# A nanobody interface on a prohead protease

## The starting interface

The starting design was a nanobody modelled with its three CDR loops across the strands and adjoining loops of a prohead protease from unclassified Eubacteriales. All structures and changes in binding came from computation, not experiment. Residues are numbered sequentially along each chain.

Target: MNIKQIVNDTLSNDEQLTNLIGQNKIWFIKAPATENPFITFFIYDEYGKLYTDDIEEKTEYKVQVDIWSETDYTEIEERVVEVMENNNFTRASAQDFYEDDSNIYHKVLRYNYIKERGR

Starting nanobody: QVKLEESGGGSVQAGGSLRLSCAASGHIFYINSMGWFRQVPGKEREGVARILLVIDRTWYADSVRDRFTISQDNAKNTVYLQMNSLKLEDTAIYYCTLKLLVFDSSAKYYTVWGQGTQVTVSS

Predicted complex (target, then binder):
């Protein structure tokens, strides 16, 4: 399973999160026209951490998860953090932004994830 | 470094149209939004139009709403400003801007400004 699918399934398979935001609210890179709140995510870096016999044994991914909401997103953020940490994502940073021009909150959560290759 | 390349400025008669382009290149980070500010000499810069790239949400200043349209071309990392029904009051230097998050511990938005392009509307 590739990292995109791992992140998508991690978020989308959590019933508590989907109860908070609704179905079809988690999107890779770009969201279609949809009602907020919703979540986007992407992978902004990938590199090998360990090699044996020229085979990449571990790969580190840097993942950003964005929460977009015109209203309070505290419960959504708390659930995203719990879900990601319970699934071996390690939080690197968290930042709140308000996009004044668009009147929308934007929470940026960054995670590291180490994926091991099966042998 | 991210660089902005602007084009499409010039002179036009009132009621005419111009299309501005702004292409982002260089070390591509997360680009949150792109947009346009304008400045009349001796006055403060004002926002004209902005697009949140991830959610394709646009914003327009009241003075240009329904006359200007901002759009994006994801494949080219480019935004366009279609300016229709231009008025004398639209004469200004137009600056492309972008907001990005760098992939480091700072987790801050950084704003990059283009060099500006002159738009002149004559009667």
């Amino acid at each position: 399973m590739n990292i995109k699918q791992i992140v998508n399934d991690t978020l989308s398979n959590d019933e508590q999160l989907t109860n908070l935001i609704g179905q079809n609210k988690i999107w890779f890179i770009k969201a279609p026209a949809t009602e907020n709140p919703f979540i986007t995510f992407f992978i902004y870096d990938e590199y090998g951490k360990l090699y044996t016999d020229d085979i990449e044994e571990k790969t580190e991914y840097k993942v950003q998860v964005d929460i977009w909401s015109e209203t309070d997103y505290t419960e959504i953020e708390e659930r995203v953090v719990e879900v990601m940490e319970n699934n071996n994502f390690t939080r690197a940073s968290a930042q709140d932004f308000y996009e004044d021009d668009s009147n929308i909150y934007h929470k940026v959560l960054r995670y590291n994830y180490i994926k091991e290759r099966g042998r | 470094q991210v660089k902005l390349e602007e084009s499409g400025g010039g002179s036009v008669q009132a009621g005419g149209s111009l299309r501005l382009s702004c292409a982002a290149s260089g070390h591509i980070f997360y680009i949150n939004s792109m947009g346009w500010f304008r400045q009349v000499p001796g006055k403060e810069r004002e926002g004209v139009a902005r697009i949140l790239l991830v959610i394709d949400r646009t914003w327009y200043a009241d003075s240009v709403r329904d006359r200007f349209t901002i759009s994006q071309d994801n494949a080219k990392n480019t935004v366009y400003l279609q300016m229709n029904s231009l008025k004398l009051e639209d004469t200004a230097i137009y600056y492309c801007t972008l907001k990005l998050l760098v992939f480091d511990s700072s987790a801050k938005y950084y704003t990059v400004w283009g060099q500006g392009t002159q738009v002149t509307v004559s009667s």

In CDR1, Tyr30 lay against target Phe42. CDR2 set Leu52, Val54 and Ile55 on the target's hydrophobic patch around Phe38 and Trp68, while its Arg50 and Arg57 paired with target Asp101 and Glu70. CDR3 ran from target Glu99 across Phe97 to Arg110. Each variant was built on, and compared with, the best design so far, called the incumbent.

## CDR2 and the length of CDR3

L53N+Y109W was predicted to be damaging, and no reliable binding mode emerged. Binder Leu53 had only grazed target Lys30, whereas Tyr109 had rested on target Phe97 and hydrogen-bonded to Glu99 and His106. Tryptophan is bulkier and lacks the hydroxyl, but either edit could have been responsible.

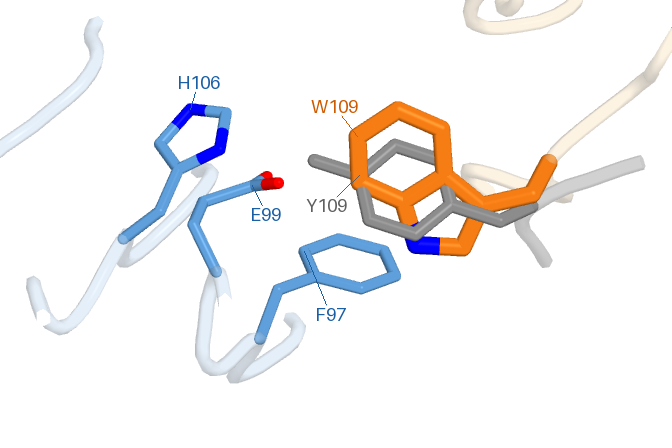
Y109W beside target Phe97, Glu99 and His106, with the old side chain gray, the new one orange and target residues blue. Only one of the repeated predictions is pictured each time, with dashes for its possible hydrogen bonds; some don't hold up in repeat predictions, and the text doesn't count them.

I55A was predicted to be tolerated, though not adopted. Isoleucine had touched target Phe38, Trp68 and Ile104, and alanine retained only Phe38. Binder Leu52 picked up the Ile104 contact, perhaps compensating.

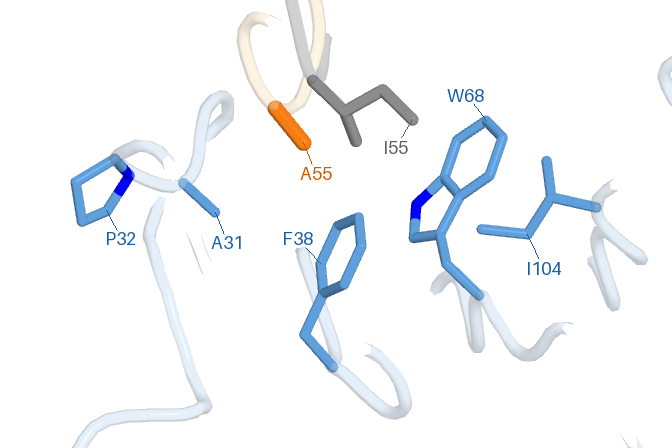
I55A near target Phe38, Trp68 and Ile104.

W59M+A107V was also predicted to be tolerated without displacing the incumbent. Methionine kept tryptophan's contact with target Asp101 and added Ser102, while valine reached beyond target Gln95 to Phe97, Val108 and Arg110. Losses elsewhere, including binder Lys99's salt bridge to target Glu99, may have cancelled these gains.

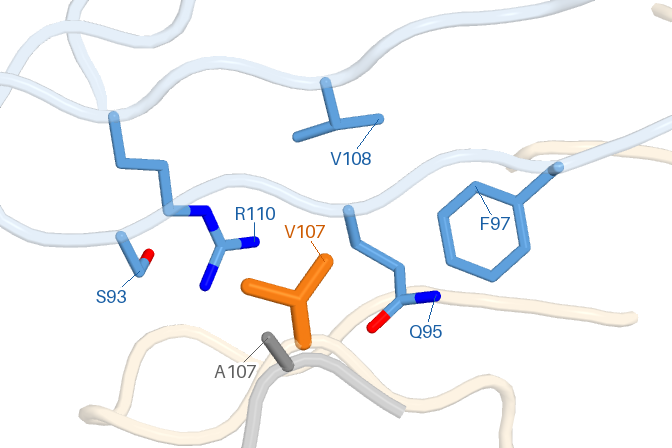
A107V among target Gln95, Phe97, Val108 and Arg110.

For S33G+D104G the predicted effect was neutral, so the incumbent stayed. Binder position 33 made no lasting contact before or after, and position 104 only skimmed target Arg110, suggesting that neither side chain contributed much.

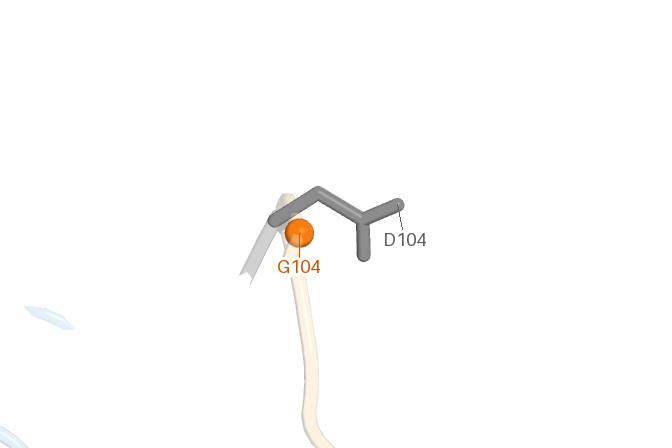
D104G, with no target residue near enough to be drawn.

V102Y+F103G was predicted to be advantageous and became the incumbent. Binder Phe103 had lain against target Phe42, Tyr44 and Arg110. Glycine gave up that packing but took over Val102's backbone hydrogen bond to Arg110, leaving Tyr102 without a persistent partner. Binder Ser105 gained a backbone bond to target Ser93. A more flexible loop may have fitted the strands better, although neither edit was tested alone.

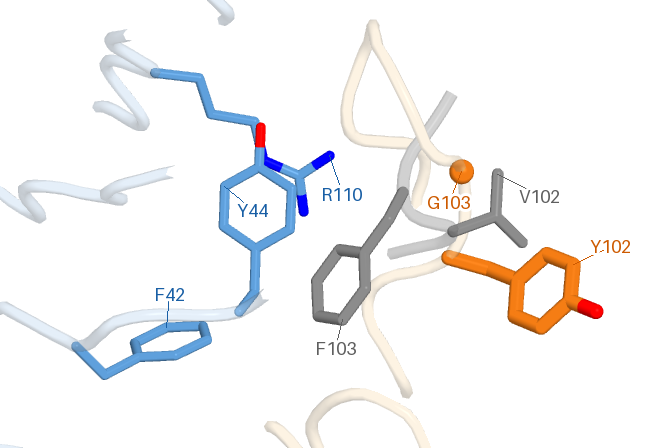
V102Y+F103G beside target Phe42, Tyr44 and Arg110.

## Around the acidic residues and the Phe38 patch

N32E+L101K was predicted to be severely damaging, with no dependable complex. Binder Asn32 had sat loosely by target Trp68, Glu99 and His106, and Leu101 had covered target Phe97. The pair plausibly placed an acid near Glu99 and a positive charge on a nonpolar surface near Arg110.

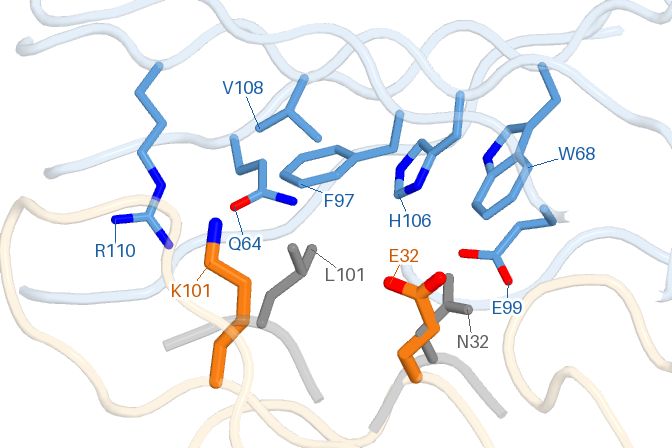
N32E+L101K near target Trp68, Phe97, Glu99, His106 and Arg110.

R57K was predicted to be tolerated and was not retained. Lysine preserved the salt bridge to target Glu70 while losing arginine's contact with Ser102, so the guanidinium group appeared dispensable.

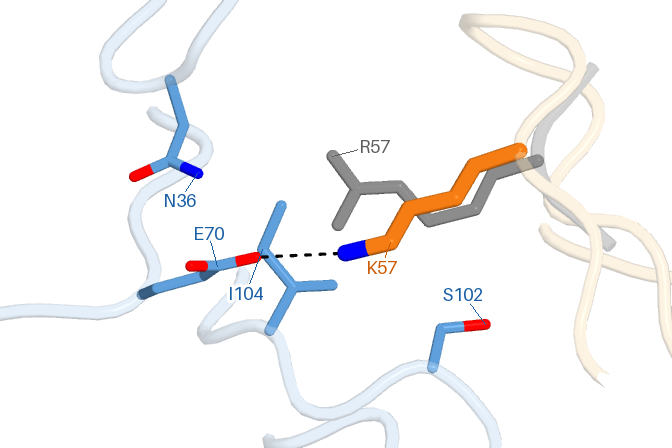
R57K beside target Glu70 and Ser102.

R57L+Y109E likewise left predicted binding about unchanged, and the incumbent stood. Leucine surrendered the bridge to target Glu70 but lay against Ser102 and Ile104. Glutamate stayed on target Phe97, lost tyrosine's hydrogen bonds and approached the like-charged Glu99. The contacts do not readily explain this tolerance, but neither the bridge nor the hydroxyl seemed essential.

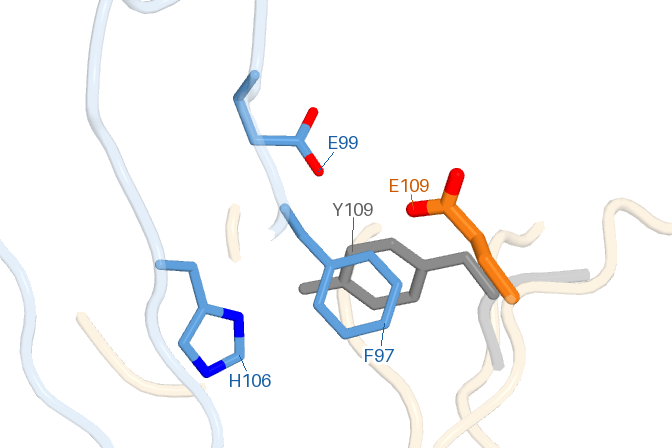
Y109E facing target Phe97, Glu99 and His106.

L52I+I55V, although conservative, was predicted to be highly damaging and could not be placed reliably. Binder Leu52 had rested on target Trp68, and Ile55 on Phe38. Since position 55 had accepted alanine, lost bulk there is an unlikely cause. Branching next to the backbone at position 52 is a candidate, though unproven.

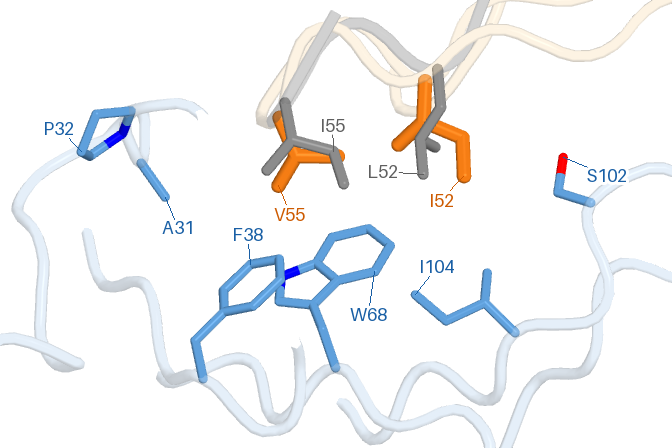
L52I+I55V by target Phe38, Trp68 and Ile104.

K99F+Y109W was predicted to be strongly damaging, again without a credible binding mode. Binder Lys99 had no stable contact in this incumbent, while Tyr109 touched target Phe97, Glu99 and His106. Larger rings may have crowded this region. Both Trp109 variants fared poorly, but each carried another edit.

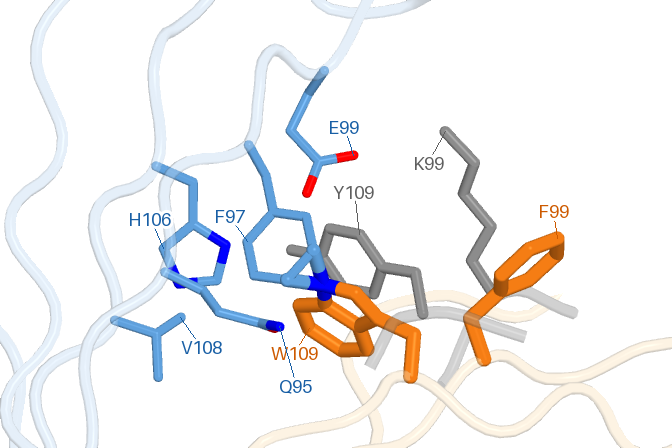
K99F+Y109W near target Phe97, Glu99 and His106.

L53Y alone was predicted to be severely damaging and left the complex uncertain. Binder Leu53 had made a backbone hydrogen bond to target Lys30, which tyrosine could in principle also make. As asparagine had also appeared in a damaging variant, leucine may help shape CDR2.

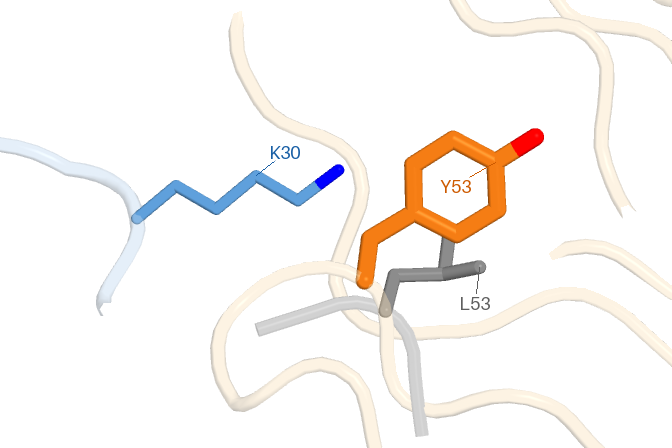
L53Y next to target Lys30.

I55M was predicted to be advantageous and was carried forward. Isoleucine had touched only target Phe38 in the incumbent, whereas methionine also reached Ile104, probably because its flexible, unbranched chain suited the patch. Meanwhile target Lys30 exchanged hydrogen bonds with the binder's framework for a salt bridge with binder Asp56.

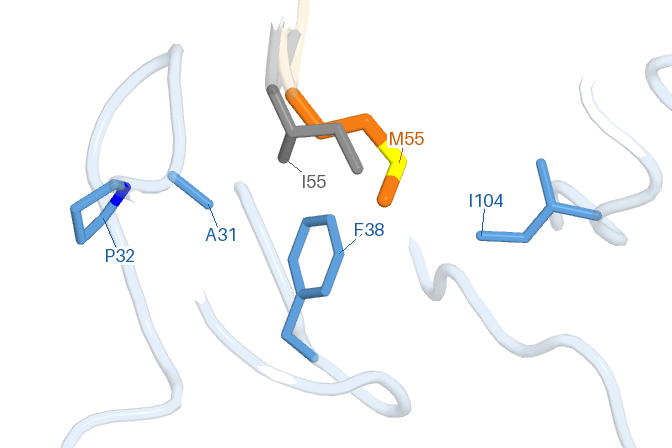
I55M beside target Phe38 and Ile104.

## CDR1 and its neighbouring loops

Y30D+L101Y was predicted to be very damaging. Aspartate traded tyrosine's contact with target Phe42 for a salt bridge to Arg110, and Tyr101 spread from target Phe97 onto Gln95, Val108 and Arg110. However, the backbone bonds of binder Gly103 and Ser105 disappeared, suggesting that the new contacts came at the cost of CDR3's fit.

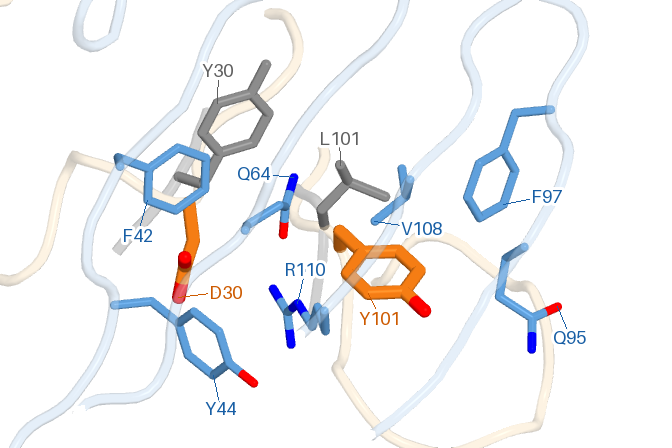
Y30D+L101Y among target Phe42, Gln95, Phe97, Val108 and Arg110.

The prediction for S33A+A107E was damaging. Binder position 33 still had no regular partner. Ala107 had nestled against target Phe97 and Val108, but glutamate merely brushed Gln95 and Phe97, and the same CDR3 backbone bonds were lost. Given the earlier tolerance of valine, this site probably disfavoured a long, charged side chain.

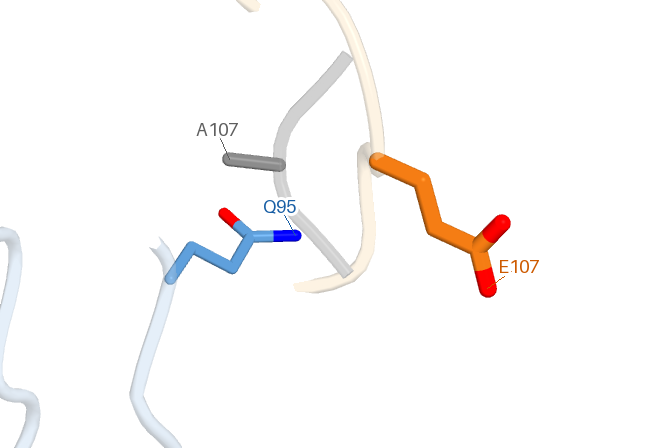
A107E near target Gln95, with the old binder superimposed on the new pose.

F29M+D56G was predicted to be advantageous and replaced the incumbent. Methionine settled against target Tyr44, which phenylalanine had scarcely reached. Glycine removed Asp56's salt bridge to target Lys30, which instead hydrogen-bonded to binder Gln72. Binder Asp104 gained a backbone bond to target Tyr44, though it neared the like-charged Asp45. Closer packing or a freer CDR2 backbone could account for the gain.

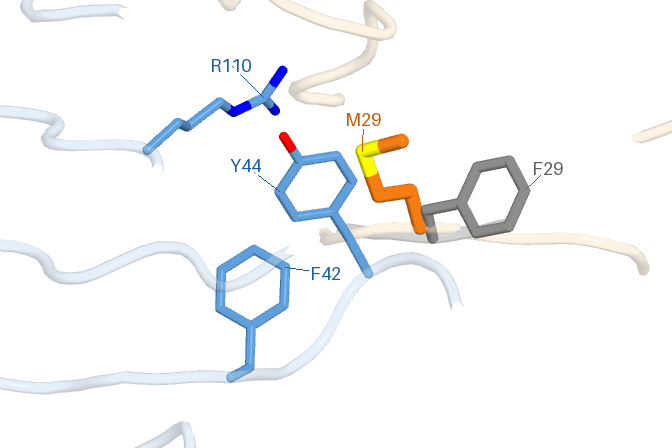
F29M beside target Phe42, Tyr44 and Arg110.

W59F+K99L was predicted to be heavily damaging, and no trustworthy complex formed. Binder Trp59 had leaned on target Asp101, and Lys99 had paired with target Glu99. Methionine had been tolerated at position 59, whereas both variants replacing Lys99 fared badly, which suggests that a nonpolar residue suited this acidic neighbourhood poorly.

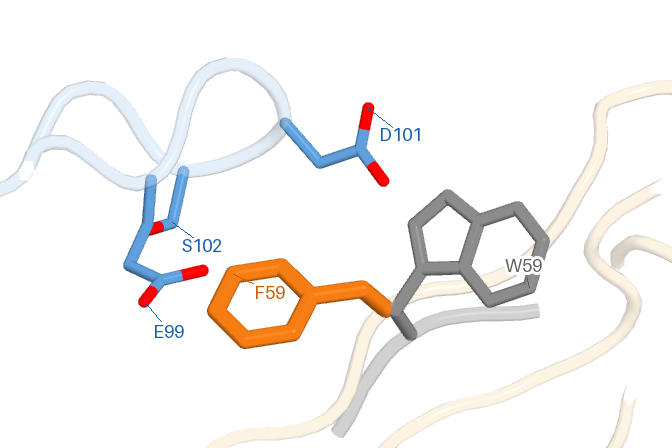
W59F near target Glu99, Asp101 and Ser102.

Y30F was predicted to be damaging and was discarded. Both rings lay against target Phe42, and the hydroxyl had no identified bond to the target, so the contacts leave this result unexplained.

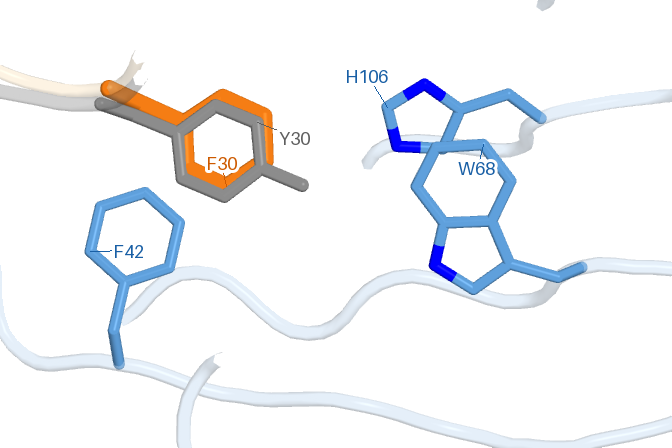
Y30F by target Phe42, Trp68 and His106.

## The interface as a whole

The best design combined F29M, I55M, D56G, V102Y and F103G. Its interface was modelled with confidence, and it was predicted to bind far better than the starting design.

Final nanobody: QVKLEESGGGSVQAGGSLRLSCAASGHIMYINSMGWFRQVPGKEREGVARILLVMGRTWYADSVRDRFTISQDNAKNTVYLQMNSLKLEDTAIYYCTLKLLYGDSSAKYYTVWGQGTQVTVSS

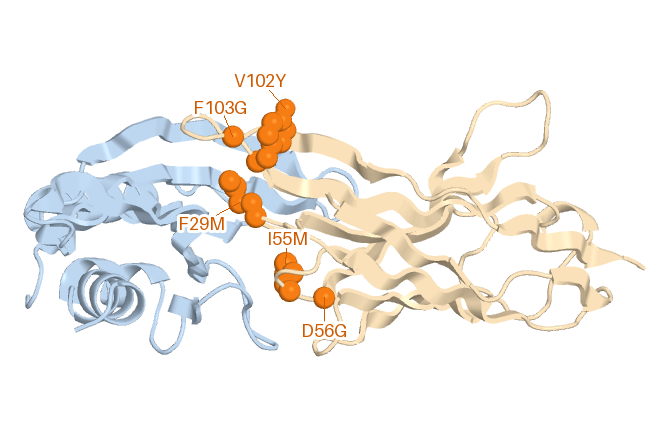
The final complex, with the target pale blue, the binder pale orange and side chains differing from the start as orange spheres.

The predictions favoured a binder that covers the target's exposed aromatic residues with well-fitted side chains. In CDR2, this meant Leu52 and Val54 on target Trp68, flexible Met55 on Phe38 and Ile104, and leucine kept at position 53. In CDR1, it meant Met29 on target Tyr44 and tyrosine, specifically, at position 30 on Phe42. Target Glu99 was best met by polar partners, namely binder Asn32, Lys99 and Tyr109, while binder position 57 was permissive.

For CDR3, the predictions favoured backbone hydrogen bonds to target Arg110, Tyr44, Ser93 and Gln95, with glycine at binder position 103 and a small nonpolar residue at 107 over target Phe97. They argued against tyrosine at binder position 53 and phenylalanine at 30. Less certainly, because the edits came in pairs, they disfavoured acids at 30, 32 and 107, isoleucine at 52, nonpolar residues at 99, lysine or tyrosine at 101, and tryptophan at 109. Extra side-chain contacts brought no predicted benefit when CDR3's backbone bonds were lost.